# Stepwise changes to an antibody Fv designed against a histidine kinase

The target was a multisensor hybrid histidine kinase from Cyanobacteriota.

Target sequence (residues cited without a prefix): MQTKRILIIDDEETIQTVVQFGIKMAAGWEVFTASSGFEGIQAAQTAKPDAILLDVMMPDMDGIATFKELQSHSETEQIPVILLTAKAQTAEKRQFNDLGVSGVITKPFNSLDLPEQISRILHW

Starting Fv (heavy chain H:, light chain L:, each numbered sequentially): VH: QVQLVQSGAEVKKPGSSVKVSCKASGGSFSDLNIHWVRQAPGQGLEYLGYIIVLIEEANYNEKFKGRVTITADKSTSTAYMELSSLRSEDTAVYYCARSVSSPEGPLMDYWGQGTMVTVSS VL: DVVMTQSPLSLPVTLGQPASISCRSSQSLQTSNGINFLYWFQQRPGQSPRRLIYKASNRDSGVPDRFSGSGSGTDFTLKISRVEAEDVGVYYCMQARKSPLTFGQGTKLEIK

Here is the predicted structure of the unmutated complex.
């Protein structure tokens, strides 16, 4: 697989660390981190990642609002976004498809599996 | 503008549960996040958690994990907070508050009137 | 959890005089792009909290201009330039940088 550049947007630093380590260990991909929706939008513009993992549950600017803002900027609207959600059973496919996200990964996840899951969702 | 109207006061026994409602009007309920905050008599504000109504996903303060459940019913534009295994220290006024995306910031700009929950033997 | 510490906890003020409330966080509330996730609320006696200041320094619509917020990082201040009778109540700072959201202990403002 090609080396990919992933941005994780999640307010929990422990999750950021686990994702960085797991993706690096499993695939050798580069991982950027942001701790809020606001930081994440700036990081997406600067780093221009190949994909964004976006946590839904963030305190001020949640993942839904962050995704909508990413879509409003021409420089970030093309970057595929995968939501991280605890809503396991019915991650309402219609609701997520209507939003325009590229996919959903349910929490908890094994971070060593993330490169394969991302590649499957994005057809890499 | 948006109003949040909460259910009435409740008196409960230790070990029981309470379910407080928060009905939203004056806007699109699916676009809201609903936060829950409590205040024991003479005490400060304490955060319980919130729900993103669109996807019905809730997040909780770990202090209350296992005892609090936050839900939403889109058909009635109503959010709920349920607290189980009640103790006397759960006696408090329970507030709901909303978040919306706006230039003024998205967080807790409107609050419900509060619901007094009294836990006594 | 981010610990929010207010001082003073009790603030008696002469009507018409200024008031100042300090709020400190155990961790920085500032993002790399300069946004401070710090909020101020007023709770008048018998009422729900009301948001006064969002993102450290922005007054909400309908909040008198005698209220101002300042600070960054870990140190924040709410000022009332000229206290009026309707300003009596408890003032809370709150951080929204990290889950869970946390409040300061509150500062009770009274007219002496």
């Amino acid at each position: 697989m090609q080396t990919k550049r992933i941005l994780i947007i999640d307010d929990e630093e422990t999750i950021q660390t686990v994702v960085q380590f797991g993706i690096k260990m499993a695939a050798g991909w580069e991982v950027f981190t942001a701790s809020s929706g606001f930081e994440g939008i700036q990081a997406a513009q600067t780093a221009k990642p190949d994909a964004i993992l976006l946590d839904v549950m963030m305190p001020d600017m949640d993942g839904i609002a962050t995704f909508k803002e990413l879509q409003s900027h021409s420089e970030t609207e093309q970057i595929p976004v995968i939501l991280l959600t605890a809503k396991a059973q019915t991650a309402e496919k219609r609701q997520f498809n209507d939003l325009g996200v590229s996919g959903v990964i349910t929490k908890p996840f094994n971070s060593l599996d993330l490169p394969e899951q991302i590649s499957r969702i994005l057809h890499w | 503008q948006v109003q949040l109207v909460q259910s009435g006061a409740e008196v409960k026994k230790p070990g029981s549960s309470v379910k407080v409602s928060c009905k939203a009007s004056g806007g699109s309920f699916s676009d809201l996040n609903i936060h829950w905050v409590r205040q024991a008599p003479g005490q400060g504000l304490e955060y319980l958690g919130y729900i993103i109504v669109l996807i019905e996903e809730a997040n909780y303060n770990e202090k209350f994990k296992g005892r609090v459940t936050i839900t939403a019913d889109k058909s009635t534009s109503t959010a709920y907070m349920e607290l189980s295994s009640l103790r006397s220290e759960d006696t408090a006024v329970y507030y709901c508050a909303r978040s919306v995306s706006s230039p003024e910031g998205p967080l807790m700009d409107y609050w419900g009137q509060g619901t007094m929950v009294t836990v006594s033997s | 959890d981010v610990v929010m510490t207010q001082s003073p906890l009790s603030l008696p003020v002469t009507l018409g005089q200024p008031a100042s409330i300090s709020c400190r966080s155990s961790q920085s509330l500032q993002t790399s792009n300069g946004i401070n996730f710090l909020y101020w609320f007023q709770q008048r006696p018998g009422q729900s909290p009301r948001r006064l200041i969002y993102k450290a320094s922005n007054r909400d619509s309908g909040v008198p201009d005698r209220f101002s917020g300042s600070g960054s990082g870990t140190d924040f201040t709410l000022k009332i330039s000229r206290v009026e009778a309707e300003d009596v109540g408890v003032y809370y700072c709150m951080q929204a940088r990290k889950s869970p959201l946390t409040f300061g202990q509150g500062t009770k403002l009274e007219i002496k």

All structures and all shifts in binding described here were computational predictions, and none was checked by experiment.

(1) H:S102D left predicted binding essentially unchanged. H:Ser102, in CDR-H3, had no stable contact with the target, and the aspartate only grazed Ala65. Nearby, H:Ser101 gained contact with Ile64 and a backbone hydrogen bond to Lys68, while H:Pro103 settled against Ala65. These additions brought no evident benefit, and the starting design remained the baseline.

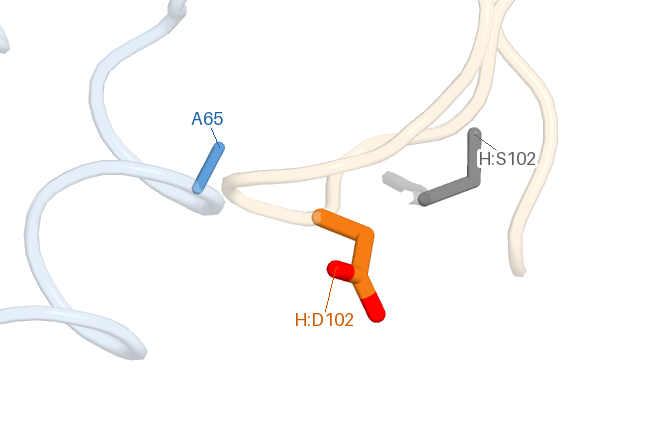
H:S102D beside Ala65, with the old binder overlaid on the new pose, the old side chain in gray, the new one in orange and the target residue in blue. In every panel, a dashed line is a polar contact in that particular model; the description keeps to bonds found in a majority of the models.

(2) With L:N33T + L:F37N + L:K55N, predicted binding was about the same. In CDR-L1, L:Thr33 rested on Glu39 and Gln42, where the asparagine had only brushed Phe38 and Gln42. L:Asn37 exchanged the phenyl ring's contacts with Ser36, Phe38 and Asp60 for a hydrogen bond to Asp60, and L:Asn55 in CDR-L2 gave up the lysine's contact with Phe38. Other light-chain residues gained contacts with Ser35, Glu39 and Asp60, so polar gains may have offset the reduced cover of Phe38. The changes were not kept.

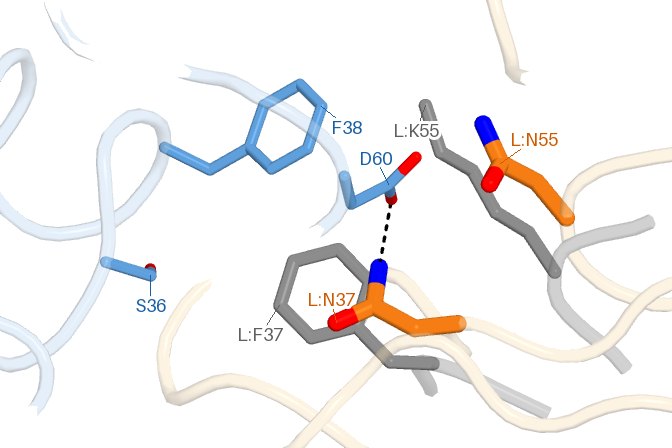
L:F37N + L:K55N, shown with Ser36, Phe38 and Asp60.

(3) The H:E104K variant was a better predicted binder and became the baseline. Neither glutamate nor lysine at this CDR-H3 position held a steady contact, so the contacts did not explain the result. One possibility is that the charge reversal suited, at a distance, a site bearing the acidic Asp60, Asp62 and Glu69.

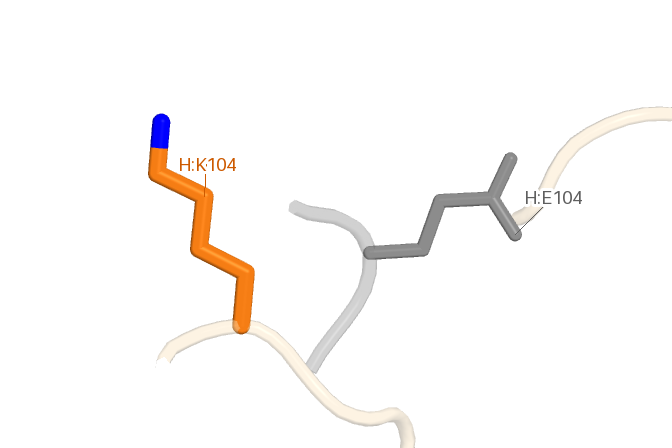
H:E104K, with the old binder overlaid on the new pose and no target residue near enough to draw.

(4) H:S28T + H:L107P + L:F37L was predicted to bind far more weakly and was discarded. Position H:28 in CDR-H1 made no lasting contact in either form. In CDR-H3, proline lost the contact of H:Leu107 with Asp60. L:Leu37 still met Asp60 but no longer Ser36 or Phe38, and L:Thr31 parted from Glu39. Proline restricts the backbone and may have distorted its loop, although this variant alone could not assign the loss to one change.

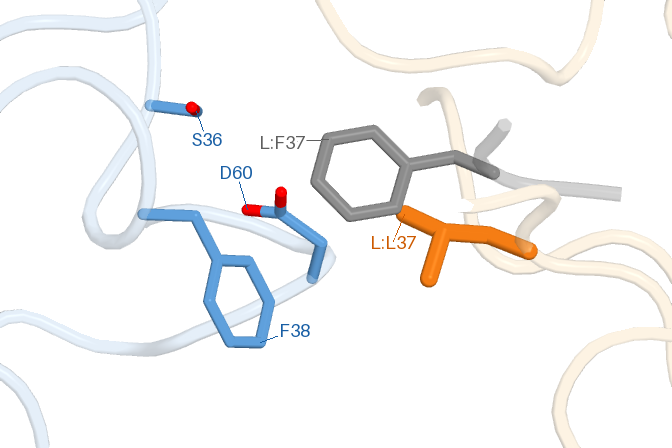
L:F37L, shown with Ser36, Phe38 and Asp60.

(5) H:Y50L made no appreciable difference to predicted binding. H:Tyr50 in CDR-H2 lay against Met57 and hydrogen-bonded to the backbone of Met58. Leucine preserved only the Met57 contact, and H:Glu57 lost its contact with Lys87. Nonpolar cover of the methionine therefore seemed to matter more than the hydrogen bond. The baseline kept its tyrosine.

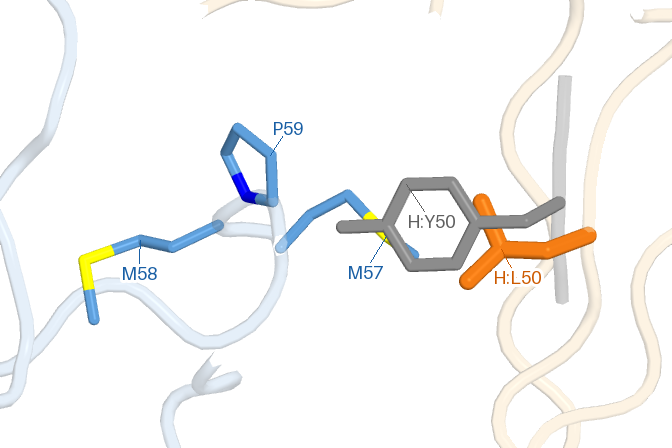
H:Y50L beside Met57, Met58 and Pro59.

(6) After L:L29V, predicted binding was effectively unchanged. Neither side chain at this CDR-L1 position engaged the target steadily, and the loop apparently tolerated the shorter aliphatic group. The change was not carried forward.

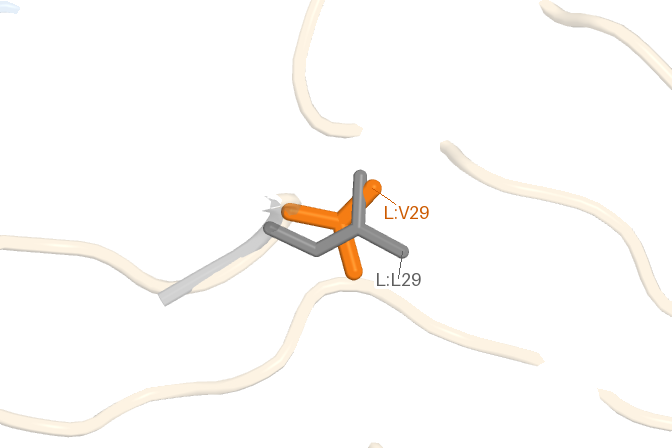
L:L29V, with no target residue close enough to be shown.

(7) The L:R97Y variant was expected to be a much weaker binder and was set aside. L:Arg97 in CDR-L3 formed a salt bridge with Glu39, whereas tyrosine only skimmed Asp11, Ser35 and Pro59. In the heavy chain, contacts with Leu99 and Ala86 disappeared, though H:Glu56 gained a backbone hydrogen bond to Lys87. The likeliest cause was loss of the charge pair, which a neutral ring cannot supply.

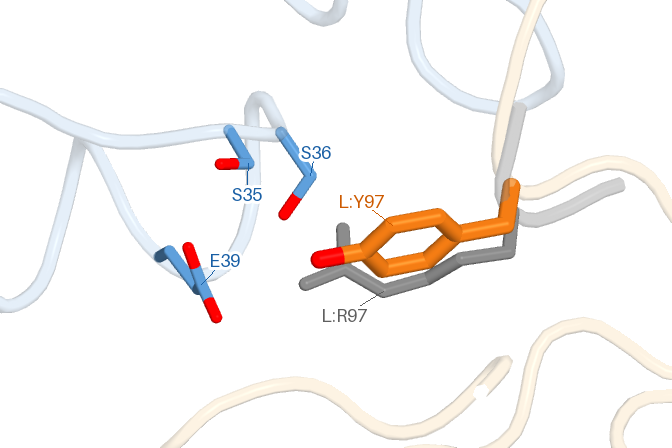
L:R97Y, shown with Ser35, Ser36 and Glu39.

(8) H:I52Y greatly reduced predicted binding, and isoleucine was retained. H:Ile52 in CDR-H2 nestled against Val56, Met57 and Asp62. The variant could not be placed on the target with confidence, so its contacts were unknown. Plausibly, the ring was too large for a space that suited a compact branched side chain.

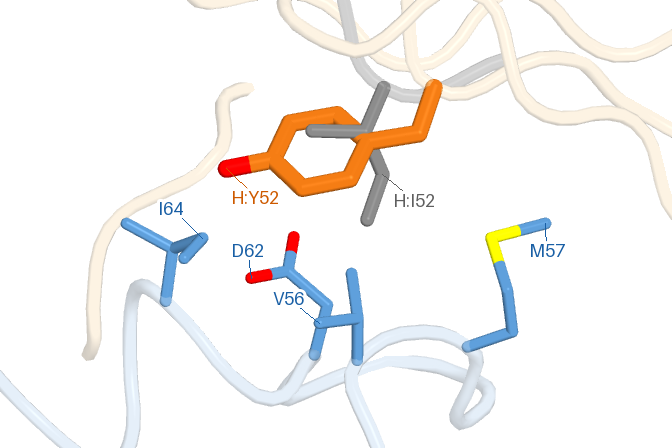
H:I52Y, shown with Val56, Met57, Asp62 and Ile64.

(9) L:S99Y gave a poorer predicted binder and was not adopted. L:Ser99 in CDR-L3 hydrogen-bonded to Asp11. Tyrosine instead leaned on Met58 and Pro59, and the backbone of H:Glu56 gained a hydrogen bond to Lys87. The added nonpolar contact apparently did not repay the loss of a small donor beside the carboxylate.

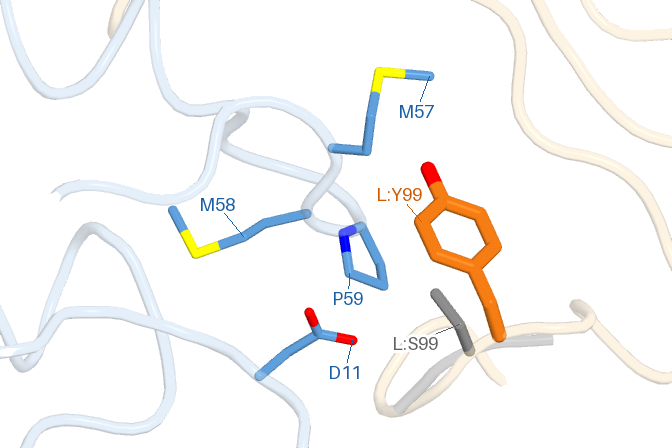
L:S99Y, shown with Asp11, Met57, Met58 and Pro59.

(10) With H:I52R, the Fv was predicted to bind much more weakly, so the baseline stood. Arginine kept the contact with Met57, reached Ile64 and formed a salt bridge with Asp62, but lost the isoleucine's contact with Val56. Together with the tyrosine variant, this suggested a need for a compact hydrophobic residue. A new salt bridge may not cover the cost of fitting a long, charged side chain among nonpolar neighbours.

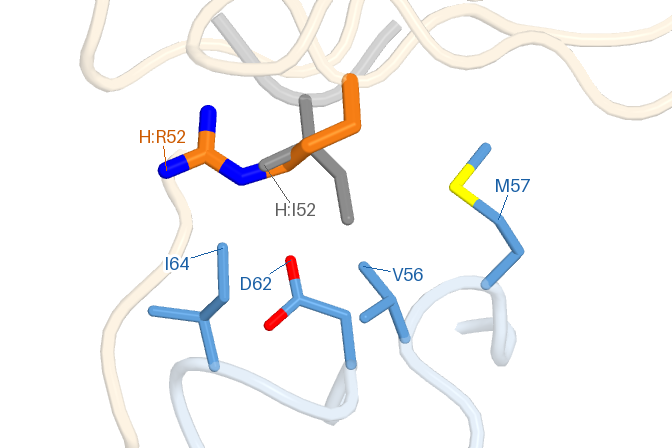
H:I52R among Val56, Met57, Asp62 and Ile64.

(11) H:E57W produced a far poorer predicted binder and was dropped. H:Glu57 in CDR-H2 lay along Met57, Thr85, Ala86 and Lys87, with hydrogen bonds to Thr85 and the Ala86 backbone. No reliable pose emerged for the variant. An indole cannot accept hydrogen bonds as a carboxylate does, and its bulk may also have been hard to accommodate.

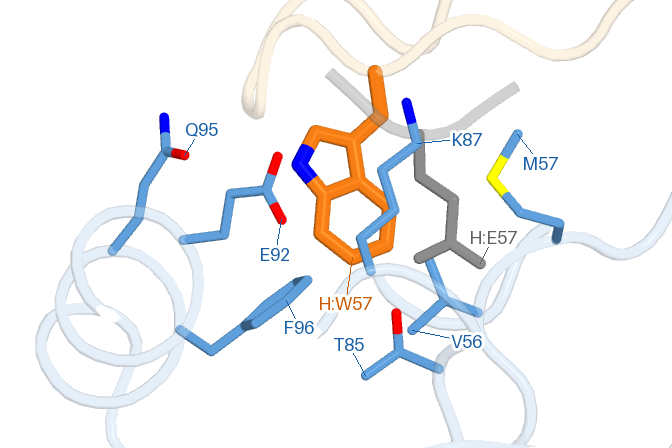
H:E57W, with target residues including Met57, Thr85 and Lys87.

(12) For H:I55W, predicted binding stayed about level with the baseline. H:Ile55 in CDR-H2 touched Val56 and Phe96. Tryptophan kept both, extended to Ile64, Leu83, Thr85, Lys87, Gln95 and Val104, and hydrogen-bonded to Thr85 and, through its backbone, to Lys87. Meanwhile, H:Leu54 lost contact with Leu99, which may have offset part of the gain. The position appeared to have room for bulk without rewarding it, and isoleucine was kept.

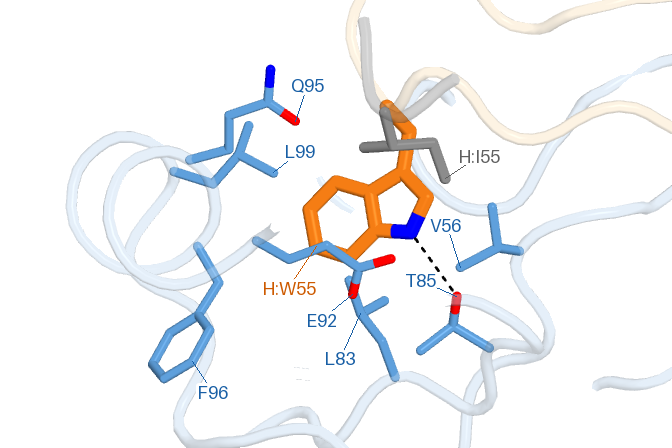
H:I55W, with target residues including Val56, Thr85, Phe96 and Leu99.

(13) H:N33Y sharply reduced predicted binding and was not retained. H:Asn33 in CDR-H1 hydrogen-bonded to Asp62, while the pose of the variant was too uncertain to interpret. A short amide probably fitted beside this carboxylate in a way that the much longer tyrosine could not.

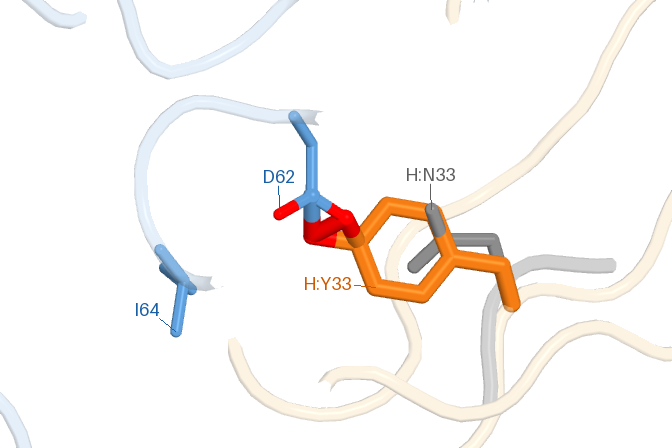
H:N33Y, shown with Asp62 and Ile64.

(14) H:S28T + H:L107Y + L:A56G was predicted to bind more tightly, and all three changes entered the baseline. Like the leucine before it, H:Tyr107 lay against Asp60, but it added a hydrogen bond to that residue's backbone. Neither H:28 nor L:56, in CDR-L2, had a persistent contact before or after. The tyrosine offered the most direct explanation, but its contribution was not isolated.

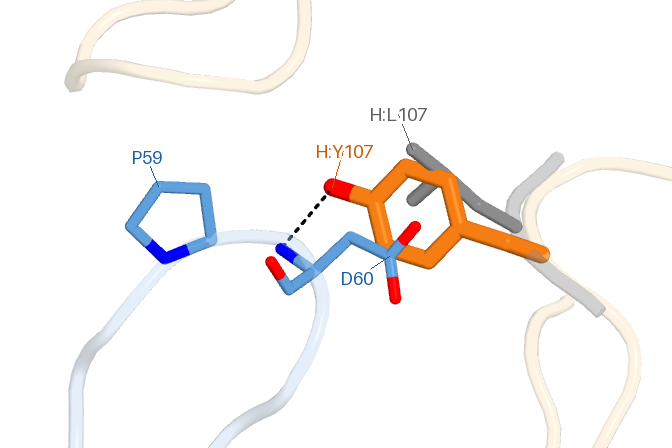
H:L107Y beside Pro59 and Asp60.

(15) L:F37L improved predicted binding and was carried forward. Leucine gave up the ring's contact with Ser36 but kept Phe38 and Asp60. Around it, L:Ser32 gained contact with Glu39, L:Asn33 hydrogen-bonded to the Phe38 backbone, and L:Arg97 hydrogen-bonded to Ser35. The smaller side chain may have let the light-chain loops settle closer. Since L:F37L and H:S28T had now both appeared in improved variants, H:L107P was the likeliest source of the loss in variant 4, although the backgrounds differed.

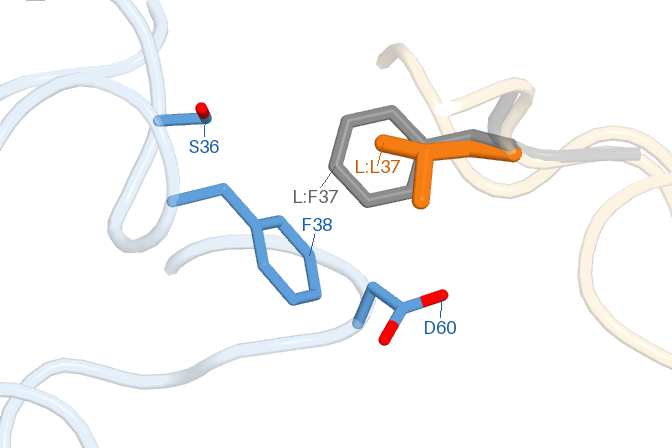
L:F37L beside Ser36, Phe38 and Asp60.

The best design overall carried H:S28T + H:E104K + H:L107Y + L:F37L + L:A56G. It was expected to be a much stronger binder than the starting Fv, and its interface was modelled with confidence.

Final Fv: VH: QVQLVQSGAEVKKPGSSVKVSCKASGGTFSDLNIHWVRQAPGQGLEYLGYIIVLIEEANYNEKFKGRVTITADKSTSTAYMELSSLRSEDTAVYYCARSVSSPKGPYMDYWGQGTMVTVSS VL: DVVMTQSPLSLPVTLGQPASISCRSSQSLQTSNGINLLYWFQQRPGQSPRRLIYKGSNRDSGVPDRFSGSGSGTDFTLKISRVEAEDVGVYYCMQARKSPLTFGQGTKLEIK

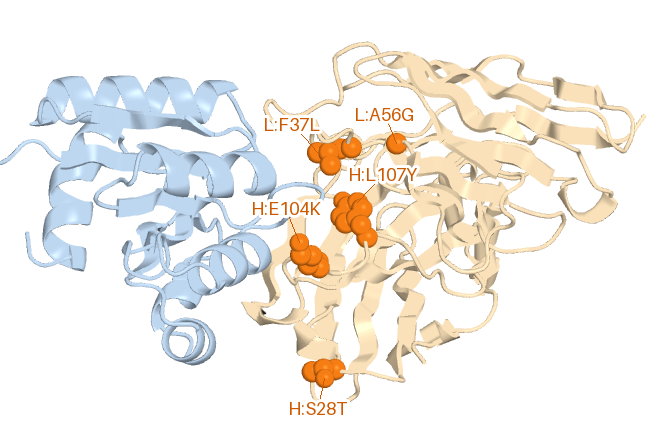
The whole final complex, with the target in pale blue, the binder in pale orange and side chains that differ from the start as orange spheres.

The predictions favored a binder that combined hydrophobic cover with well-placed partners for the target's acidic residues. In CDR-H2, this meant a compact aliphatic H:Ile52 against Val56 and Met57, and the carboxylate of H:Glu57 bonded to Thr85 and Ala86. Positions H:50 and H:55 each tolerated another hydrophobic side chain. Toward the acidic residues, the preferred partners were the cationic L:Arg97 for Glu39, the short polar H:Asn33 for Asp62, and the small L:Ser99 near Asp11. Leucine was favored at L:37, against Phe38 and Asp60, as was lysine over glutamate at H:104. Tyrosine at H:107 probably helped by bonding to the Asp60 backbone.

The predictions disfavored large aromatic replacements at H:33, H:52, H:57, L:97 and L:99, arginine at H:52, and probably proline at H:107. Additional contacts alone did not reliably improve predicted binding, especially when they displaced an existing hydrogen bond or a close hydrophobic fit.